User: What chemical problem does this site on the circadian clock protein KaiB pose for a nanobody?

Target sequence: MTADALSLRLYVAGDGPNSREAIANLEAIRRDYLAVPCEVEIIDVFETPQRALEEGVLLTPMLVVERAGSREMIVGSLSEPGRVLARIGLGRGAGP

Starting nanobody: QVQLVESGGGLVQAGGSLRLSCAASGRGFIILRMGWFRQAQGKEREFVATIRWSSGSTYYTNSVKGRFTISRDDATNTVYLQMNSLKPEDTAIYYCAALVAPLSPDGPPGADPLYWGQGTQVTVSS

Folding the sequences together gives this model.
């Protein structure tokens, strides 16, 4: 069963500073803290609006974290990786 | 507290032209980017054109390049879509969208609100 599979969808709106920062921070979190394979997508509202509408995205950047039947949203540029890791259940000391 | 009001839709013959406008009203924000999207009956909403407010840089979906032109009037916070050489497949509800930055940081830090208009119908008869 893939009940523990992690899906990360980052909604952005063009290449504005907050969007660029969120992309960079998500890549750093993926590289430095996520030891298991996970699905990561970056979705630009100004390219694929239907997906953003279906998920109710009204603020960008917004990270949607989906795991084990639960779904959480983290708004903002992801500047505090510890908060992101806590929301996905890994915490600061979870290494690979 | 941004309101987007579209206008300029209507019925037009194939080969004709229409100009859409969308005014962003309210206080306490600056516009980062505005765009036009459309949704034909039974289809998903799709991107049409966008303009970055500060630079004026524009992007278009392929099916409208050379026919549609997005432009802006910074003084009135208004975006326009000039639609020329219209085809029946351009028939859709056209939506305006705006990404803004609040001048007062009342919302989550590092996040920009996205607003949508109510839409305006464009119908192109063959």

Reply: The site mixes greasy side chains, including the target's Phe46, Leu58 and Leu59, with polar ones such as Asp15 and Asn18. A binder has to cover the former while giving partners to any polar groups it buries. All structures and outcomes here are computed, with a model's rating of the predicted interface taking the place of an assay. Numbering runs sequentially along each chain, without an antibody scheme.

User: Each candidate puts replacements into the running best nanobody. What does Asp112Tyr do in CDR3?

Reply: Asp112 hydrogen-bonds to the target's Asn18 and pairs backbones with its Thr60. The candidate ranks worse. Tyrosine keeps both bonds and packs against Asn18, which also gains a bond from the binder's Gly110 backbone, so the contacts do not explain the drop.

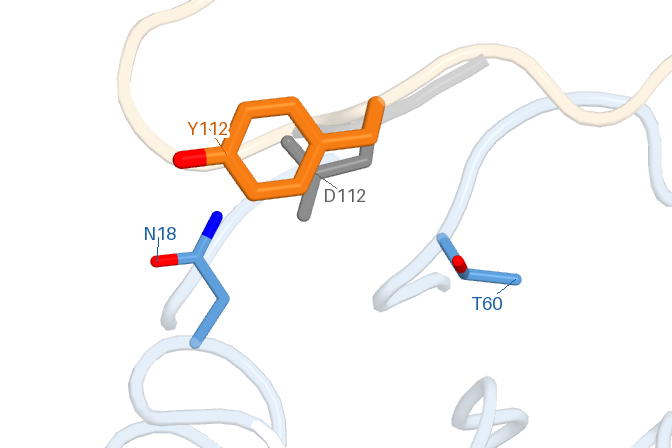
Asp112Tyr beside target Asn18 and Thr60, with the old side chain gray, the new one orange and target residues blue. In every panel, a dashed line is a polar contact in that particular model; the description keeps to bonds found in a majority of the models.

User: What about Leu99Gly, also in CDR3?

Reply: Leu99 rests against the target's Ala13 and Phe46. This candidate is far inferior by the score, and the model cannot place it reliably. Removing the side chain probably leaves a hole in the hydrophobic contact.

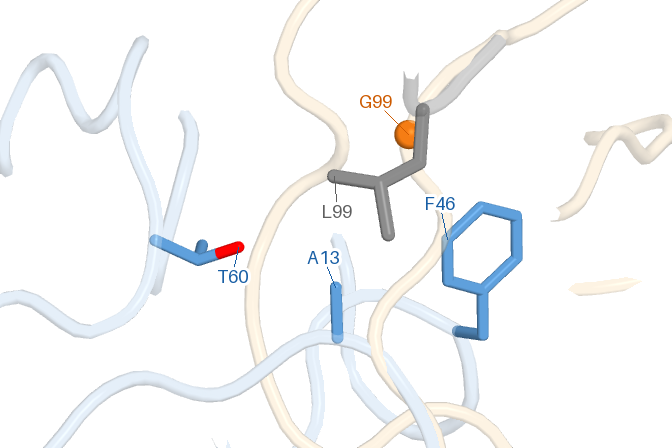
Leu99Gly, laid onto the earlier pose, with target Ala13, Phe46 and Thr60.

User: And Pro113Ser?

Reply: Pro113, in CDR3, leans on the target's Leu59. Serine ranks better and is carried forward. It only grazes target Leu58 and Leu59, but the binder's Leu114 now packs against Leu58. Losing the rigid ring may let that neighbor settle in.

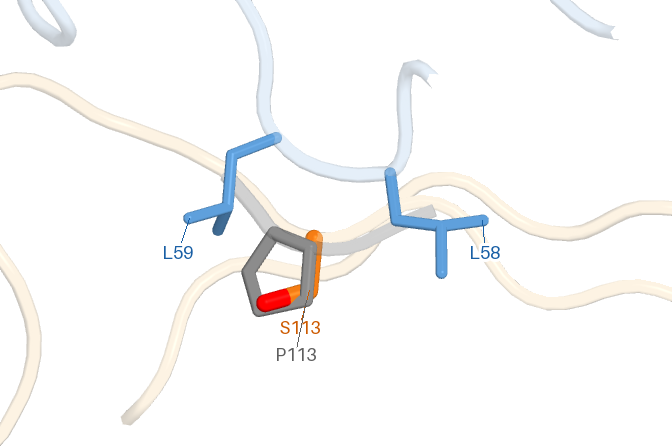
Pro113Ser with target Leu58 and Leu59.

User: What happens with Ser104Gly and Gly107Ser together?

Reply: Neither CDR3 residue has a lasting contact with KaiB. The ranking is about level, so the running best stays. The new residues make no steady contact either, which suggests some tolerance in this stretch.

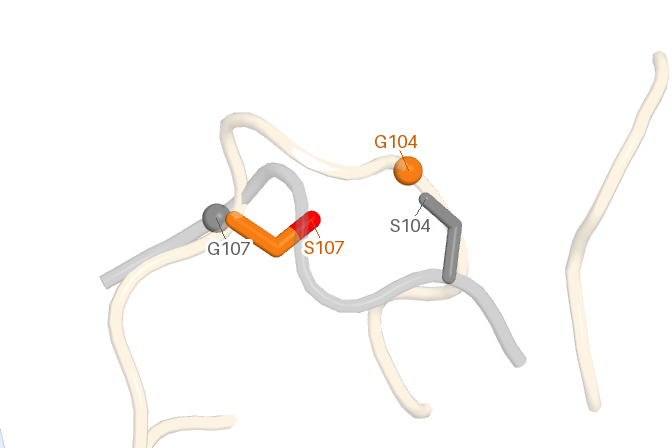
Ser104Gly and Gly107Ser, with no target residue near enough to draw.

User: How about Gly35Asp with Arg52Ile?

Reply: Gly35 in CDR1 brushes the target's Phe46, and Arg52 in CDR2 forms a salt bridge with its Asp15. The pair ranks far worse, with no dependable pose. Losing the bridge or putting a charge beside an aromatic ring could each be responsible.

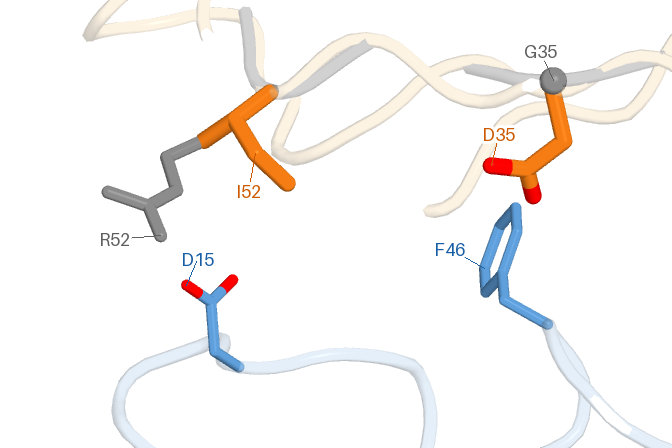
Arg52Ile and Gly35Asp, laid onto the earlier pose, with target Asp15 and Phe46.

User: What do Ser113Thr and Leu114Met do?

Reply: Ser113 lightly touches target Leu58 and Leu59. Leu114 packs against target Val45, Phe46 and Leu58, and pairs backbones with Leu58. By the score, the result is far inferior. Threonine packs on Leu59, while methionine keeps everything except the packing on Leu58. That loss may matter, though neither replacement is isolated.

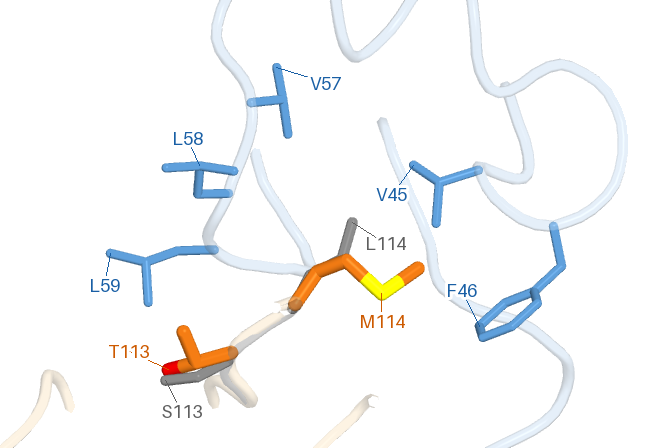
Leu114Met and Ser113Thr with target Val45, Phe46, Leu58 and Leu59.

User: And Gly110Thr in CDR3?

Reply: Gly110 uses its backbone to hydrogen-bond with the target's Asn18 and the backbone of its Ser77. Threonine ranks worse. It still bonds to the Ser77 backbone, but the backbone pairing and the Asn18 link are gone. The loop may favor a shape that glycine adopts more easily.

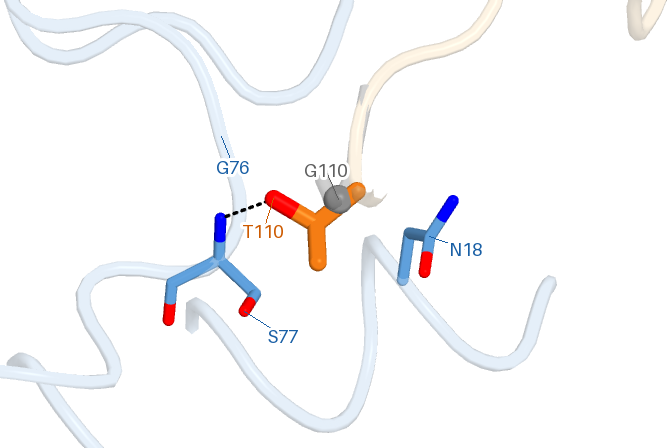
Gly110Thr with target Asn18, Gly76 and Ser77.

User: What about Leu99Tyr with Leu114His?

Reply: Both leucines touch the target's Phe46, with Leu99 also reaching Ala13 and Leu114 reaching Val45 and Leu58. The candidate ranks far worse and has no trustworthy placement. Rigid rings with polar groups probably suit this greasy patch poorly, but their shares cannot be separated.

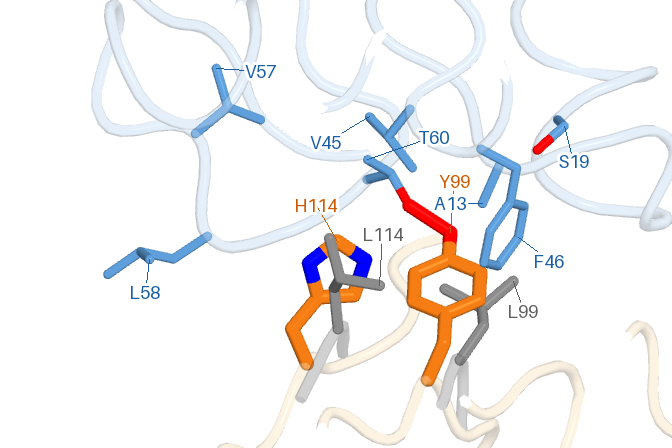
Leu114His and Leu99Tyr with target Ala13, Val45, Phe46 and Leu58.

User: And Leu99Phe with Pro108Ala?

Reply: Leu99 sits on target Ala13 and Phe46, and Pro108 in CDR3 on target Val75. This pair is far inferior by the score, and its pose is uncertain. Phenylalanine may be too bulky, or alanine may give up useful packing and loop stiffness.

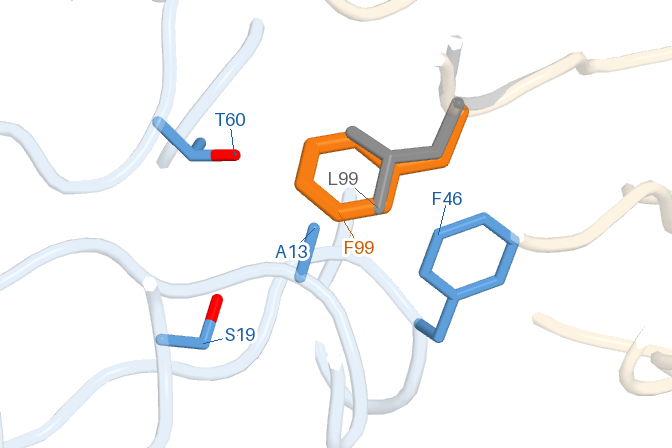
Leu99Phe, laid onto the earlier pose, with target Ala13, Ser19, Phe46 and Thr60.

User: What does Ile31Leu do?

Reply: Ile31, in CDR1, has no steady hold on the target. The ranking hardly moves, and the replacement is not kept. Leucine makes no steady contact either, so the interface probably barely senses the swap.

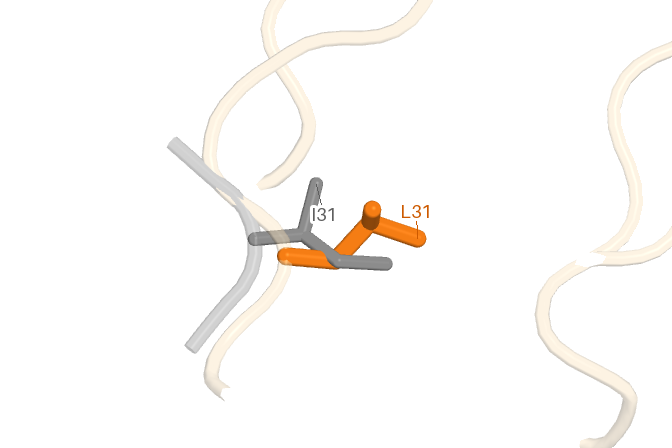
Ile31Leu, with no target residue within drawing range.

User: How does Asp112Ser fare?

Reply: In the running best, Asp112 hydrogen-bonds to and packs against target Asn18, and pairs backbones with target Thr60. Serine ranks far worse. Only the Thr60 pairing survives, and the binder's Gly110 loses its backbone bond to target Ser77. Aspartate may therefore help position the surrounding loop.

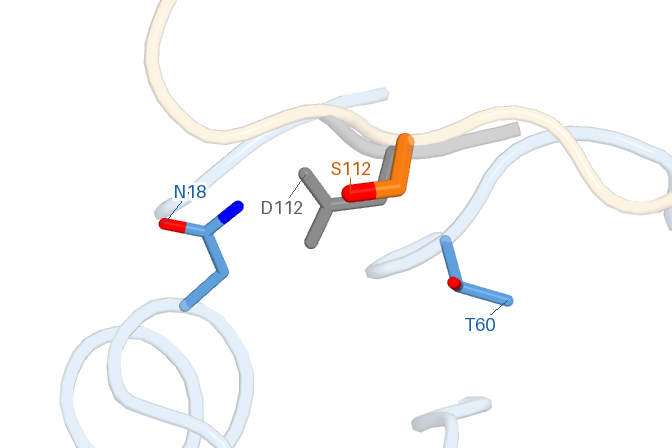
Asp112Ser with target Asn18 and Thr60.

User: What about Arg52Lys with Ala101Ile?

Reply: Arg52 bridges to the target's Asp15, while Ala101 in CDR3 makes no regular contact. The candidate is inferior by the score. Lysine keeps the salt bridge and isoleucine finds no steady partner, so the contacts leave the cause open. Arginine's broader charged group may fit better, or isoleucine may disturb the loop.

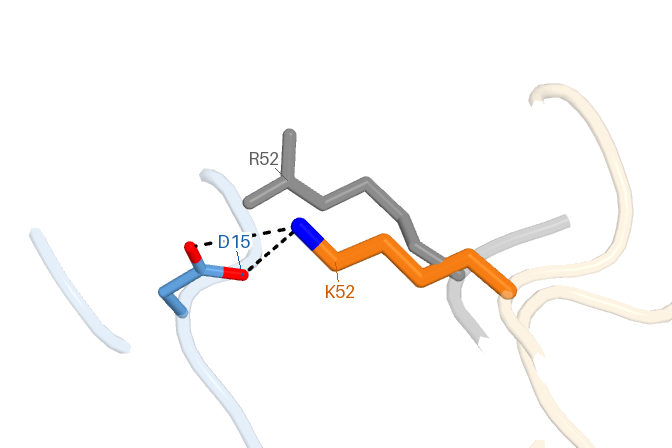
Arg52Lys with target Asp15.

User: And Leu114Tyr?

Reply: Leu114 nestles among the target's Val45, Phe46 and Leu58. Tyrosine ranks far worse, leaving the model unsure of the pose. This replacement comes alone, and it suggests that the space cannot take a large ring with a hydroxyl.

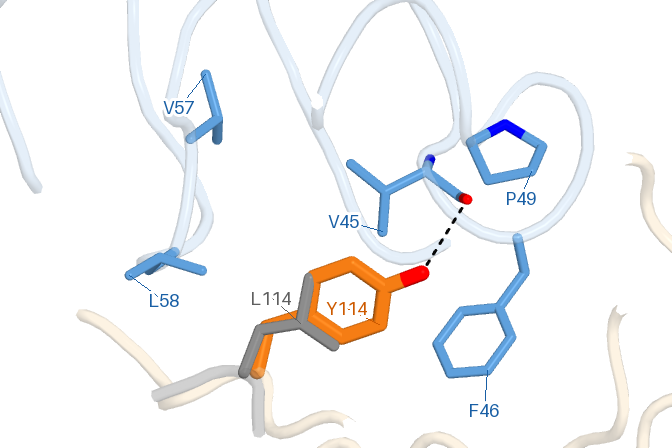
Leu114Tyr with target Val45, Phe46, Pro49, Val57 and Leu58.

User: What do Ala101Pro and Pro102Asp do?

Reply: Neither CDR3 residue touches KaiB consistently. The pair is superior by the score and joins Ser113 in the running best. Pro101 has no steady contact, but Asp102 packs against target Leu59, and the binder's Pro109 gains a backbone bond with target Ser77. Moving the proline may reshape the loop, although neither replacement can be credited alone.

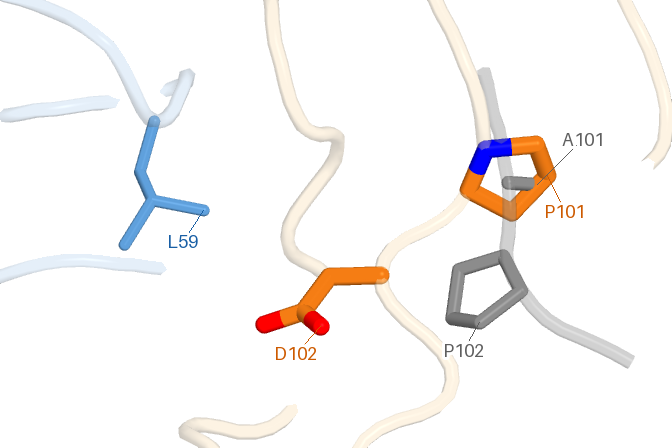
Pro102Asp and Ala101Pro with target Leu59, the old binder laid onto the new pose.

User: How about Asp112Glu?

Reply: Asp112 still engages target Asn18 and the Thr60 backbone. Glutamate ranks far worse. It retains those contacts and adds a hydrogen bond to Thr60, but the binder's Pro109 loses its bond to target Ser77. The extra carbon may displace the loop, so matching the charge seems insufficient.

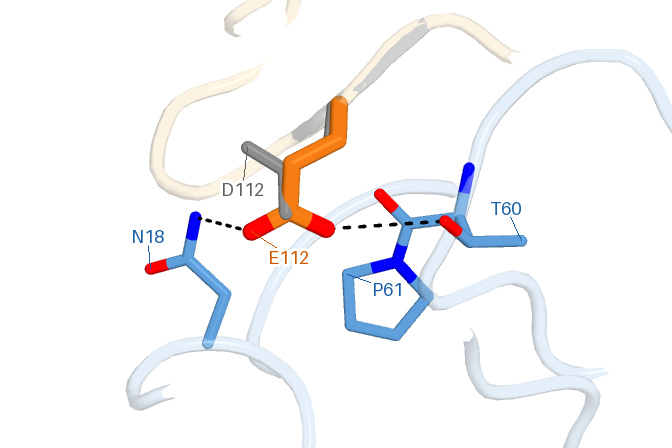
Asp112Glu with target Asn18, Thr60 and Pro61.

User: And Gly110Tyr?

Reply: The Gly110 backbone bonds to target Asn18 and Ser77. By the score, tyrosine is inferior. It keeps both bonds and packs on Ser77, and the binder's Pro108 reaches target Leu59, but Pro109 loses its Ser77 bond. As with threonine, a side chain here seems to disturb the loop's backbone bonding.

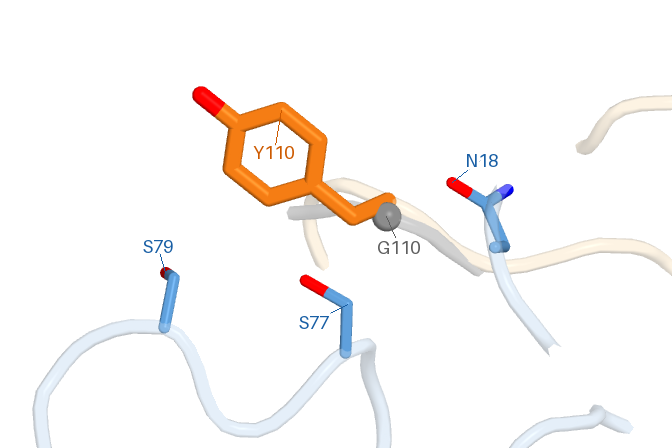
Gly110Tyr with target Asn18, Ser77 and Ser79.

User: What happens with Arg52Gln and Ala111Gly?

Reply: Arg52 pairs with target Asp15, and Ala111 in CDR3 skims target Asn18, Thr60, Pro61, Val75 and Gly76. The candidate ranks far worse. Neutral glutamine only grazes Asp15, and glycine loses touch with Pro61 and Val75. The missing salt bridge is a plausible cause, as is the missing methyl group.

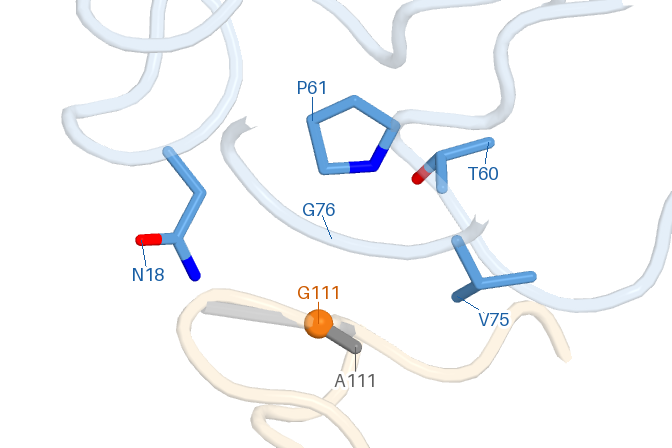
Ala111Gly with target Asn18, Thr60, Pro61, Val75 and Gly76.

User: And Arg33Asn with Ala111Lys?

Reply: Arg33 in CDR1 forms a salt bridge with target Asp15 and lies against Phe46, while Ala111 lightly touches the patch around target Val75. This candidate is far inferior by the score. Asparagine keeps only the Phe46 packing, and lysine packs on Val75 and bonds to target Asn18 through its backbone. The pose shifts, taking the binder's framework Phe37 off Phe46. Lost charge pairing, crowding by lysine, or both could be behind it.

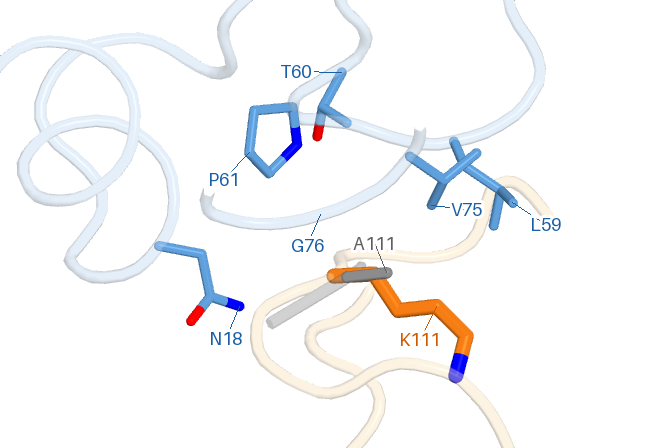
Ala111Lys with target Asn18, Leu59, Thr60, Pro61, Val75 and Gly76.

User: What does Leu114Ser do?

Reply: Leu114 fills the space by target Val45, Phe46 and Leu58 and pairs backbones with Leu58. Serine ranks far worse. The nanobody takes a different pose, in which Ser114 merely brushes Leu58. A small polar side chain probably cannot anchor the loop on this hydrophobic patch.

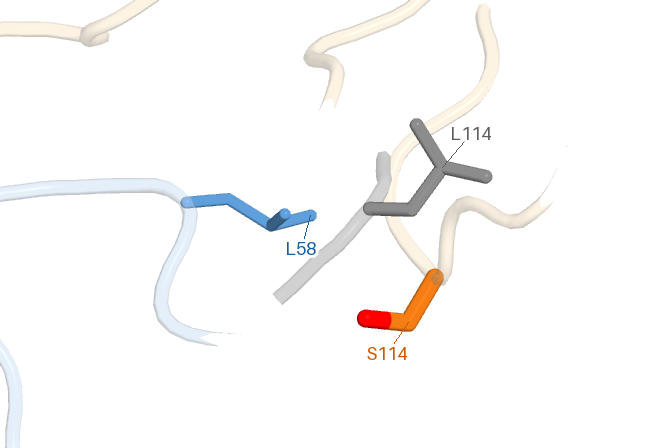
Leu114Ser with target Leu58, the old binder laid onto the new pose.

User: Which design is best overall?

Reply: The one carrying Ala101Pro, Pro102Asp and Pro113Ser. It ranks far better than the start, and its interface is predicted with confidence.

Final nanobody: QVQLVESGGGLVQAGGSLRLSCAASGRGFIILRMGWFRQAQGKEREFVATIRWSSGSTYYTNSVKGRFTISRDDATNTVYLQMNSLKPEDTAIYYCAALVPDLSPDGPPGADSLYWGQGTQVTVSS

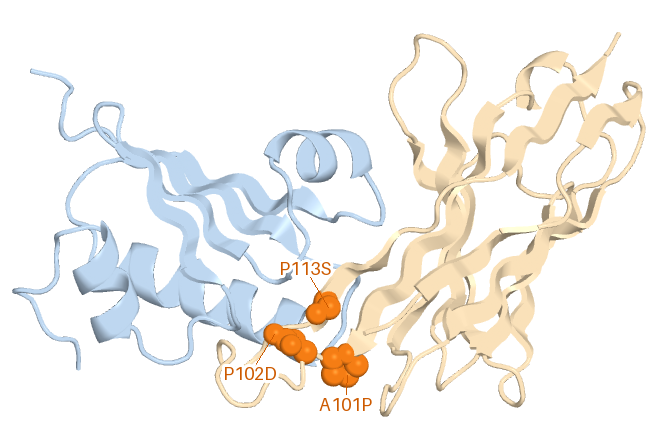
The final complex, with KaiB pale blue, the nanobody pale orange and side chains that differ from the start as orange spheres.

User: So what does this target want from a binder?

Reply: The predictions favor a close hydrophobic fit around the target's Phe46, with leucines at binder positions 99 and 114. The binder's Phe37, Phe47 and Thr50 also pack on Phe46, and its Arg45 and Trp116 on target Leu53, though no candidate varies them.

Opposite target Asp15, the predictions favor keeping Arg33 and Arg52, with the caveat that both are replaced only alongside other residues. Near target Asn18, Thr60 and Ser77, they favor aspartate at binder position 112, glycine at 110 and, less certainly, alanine at 111. The gains come from serine at 113 and the Pro101 and Asp102 pair, probably by helping CDR3 seat along target Leu58, Leu59 and Ser77.

The predictions argue against shrinking either leucine or exchanging it for a ring, removing the positive charges, altering the length of Asp112, and adding bulk at 110. Extra contacts at one position do not ensure a better ranking when the neighboring backbone loses its own.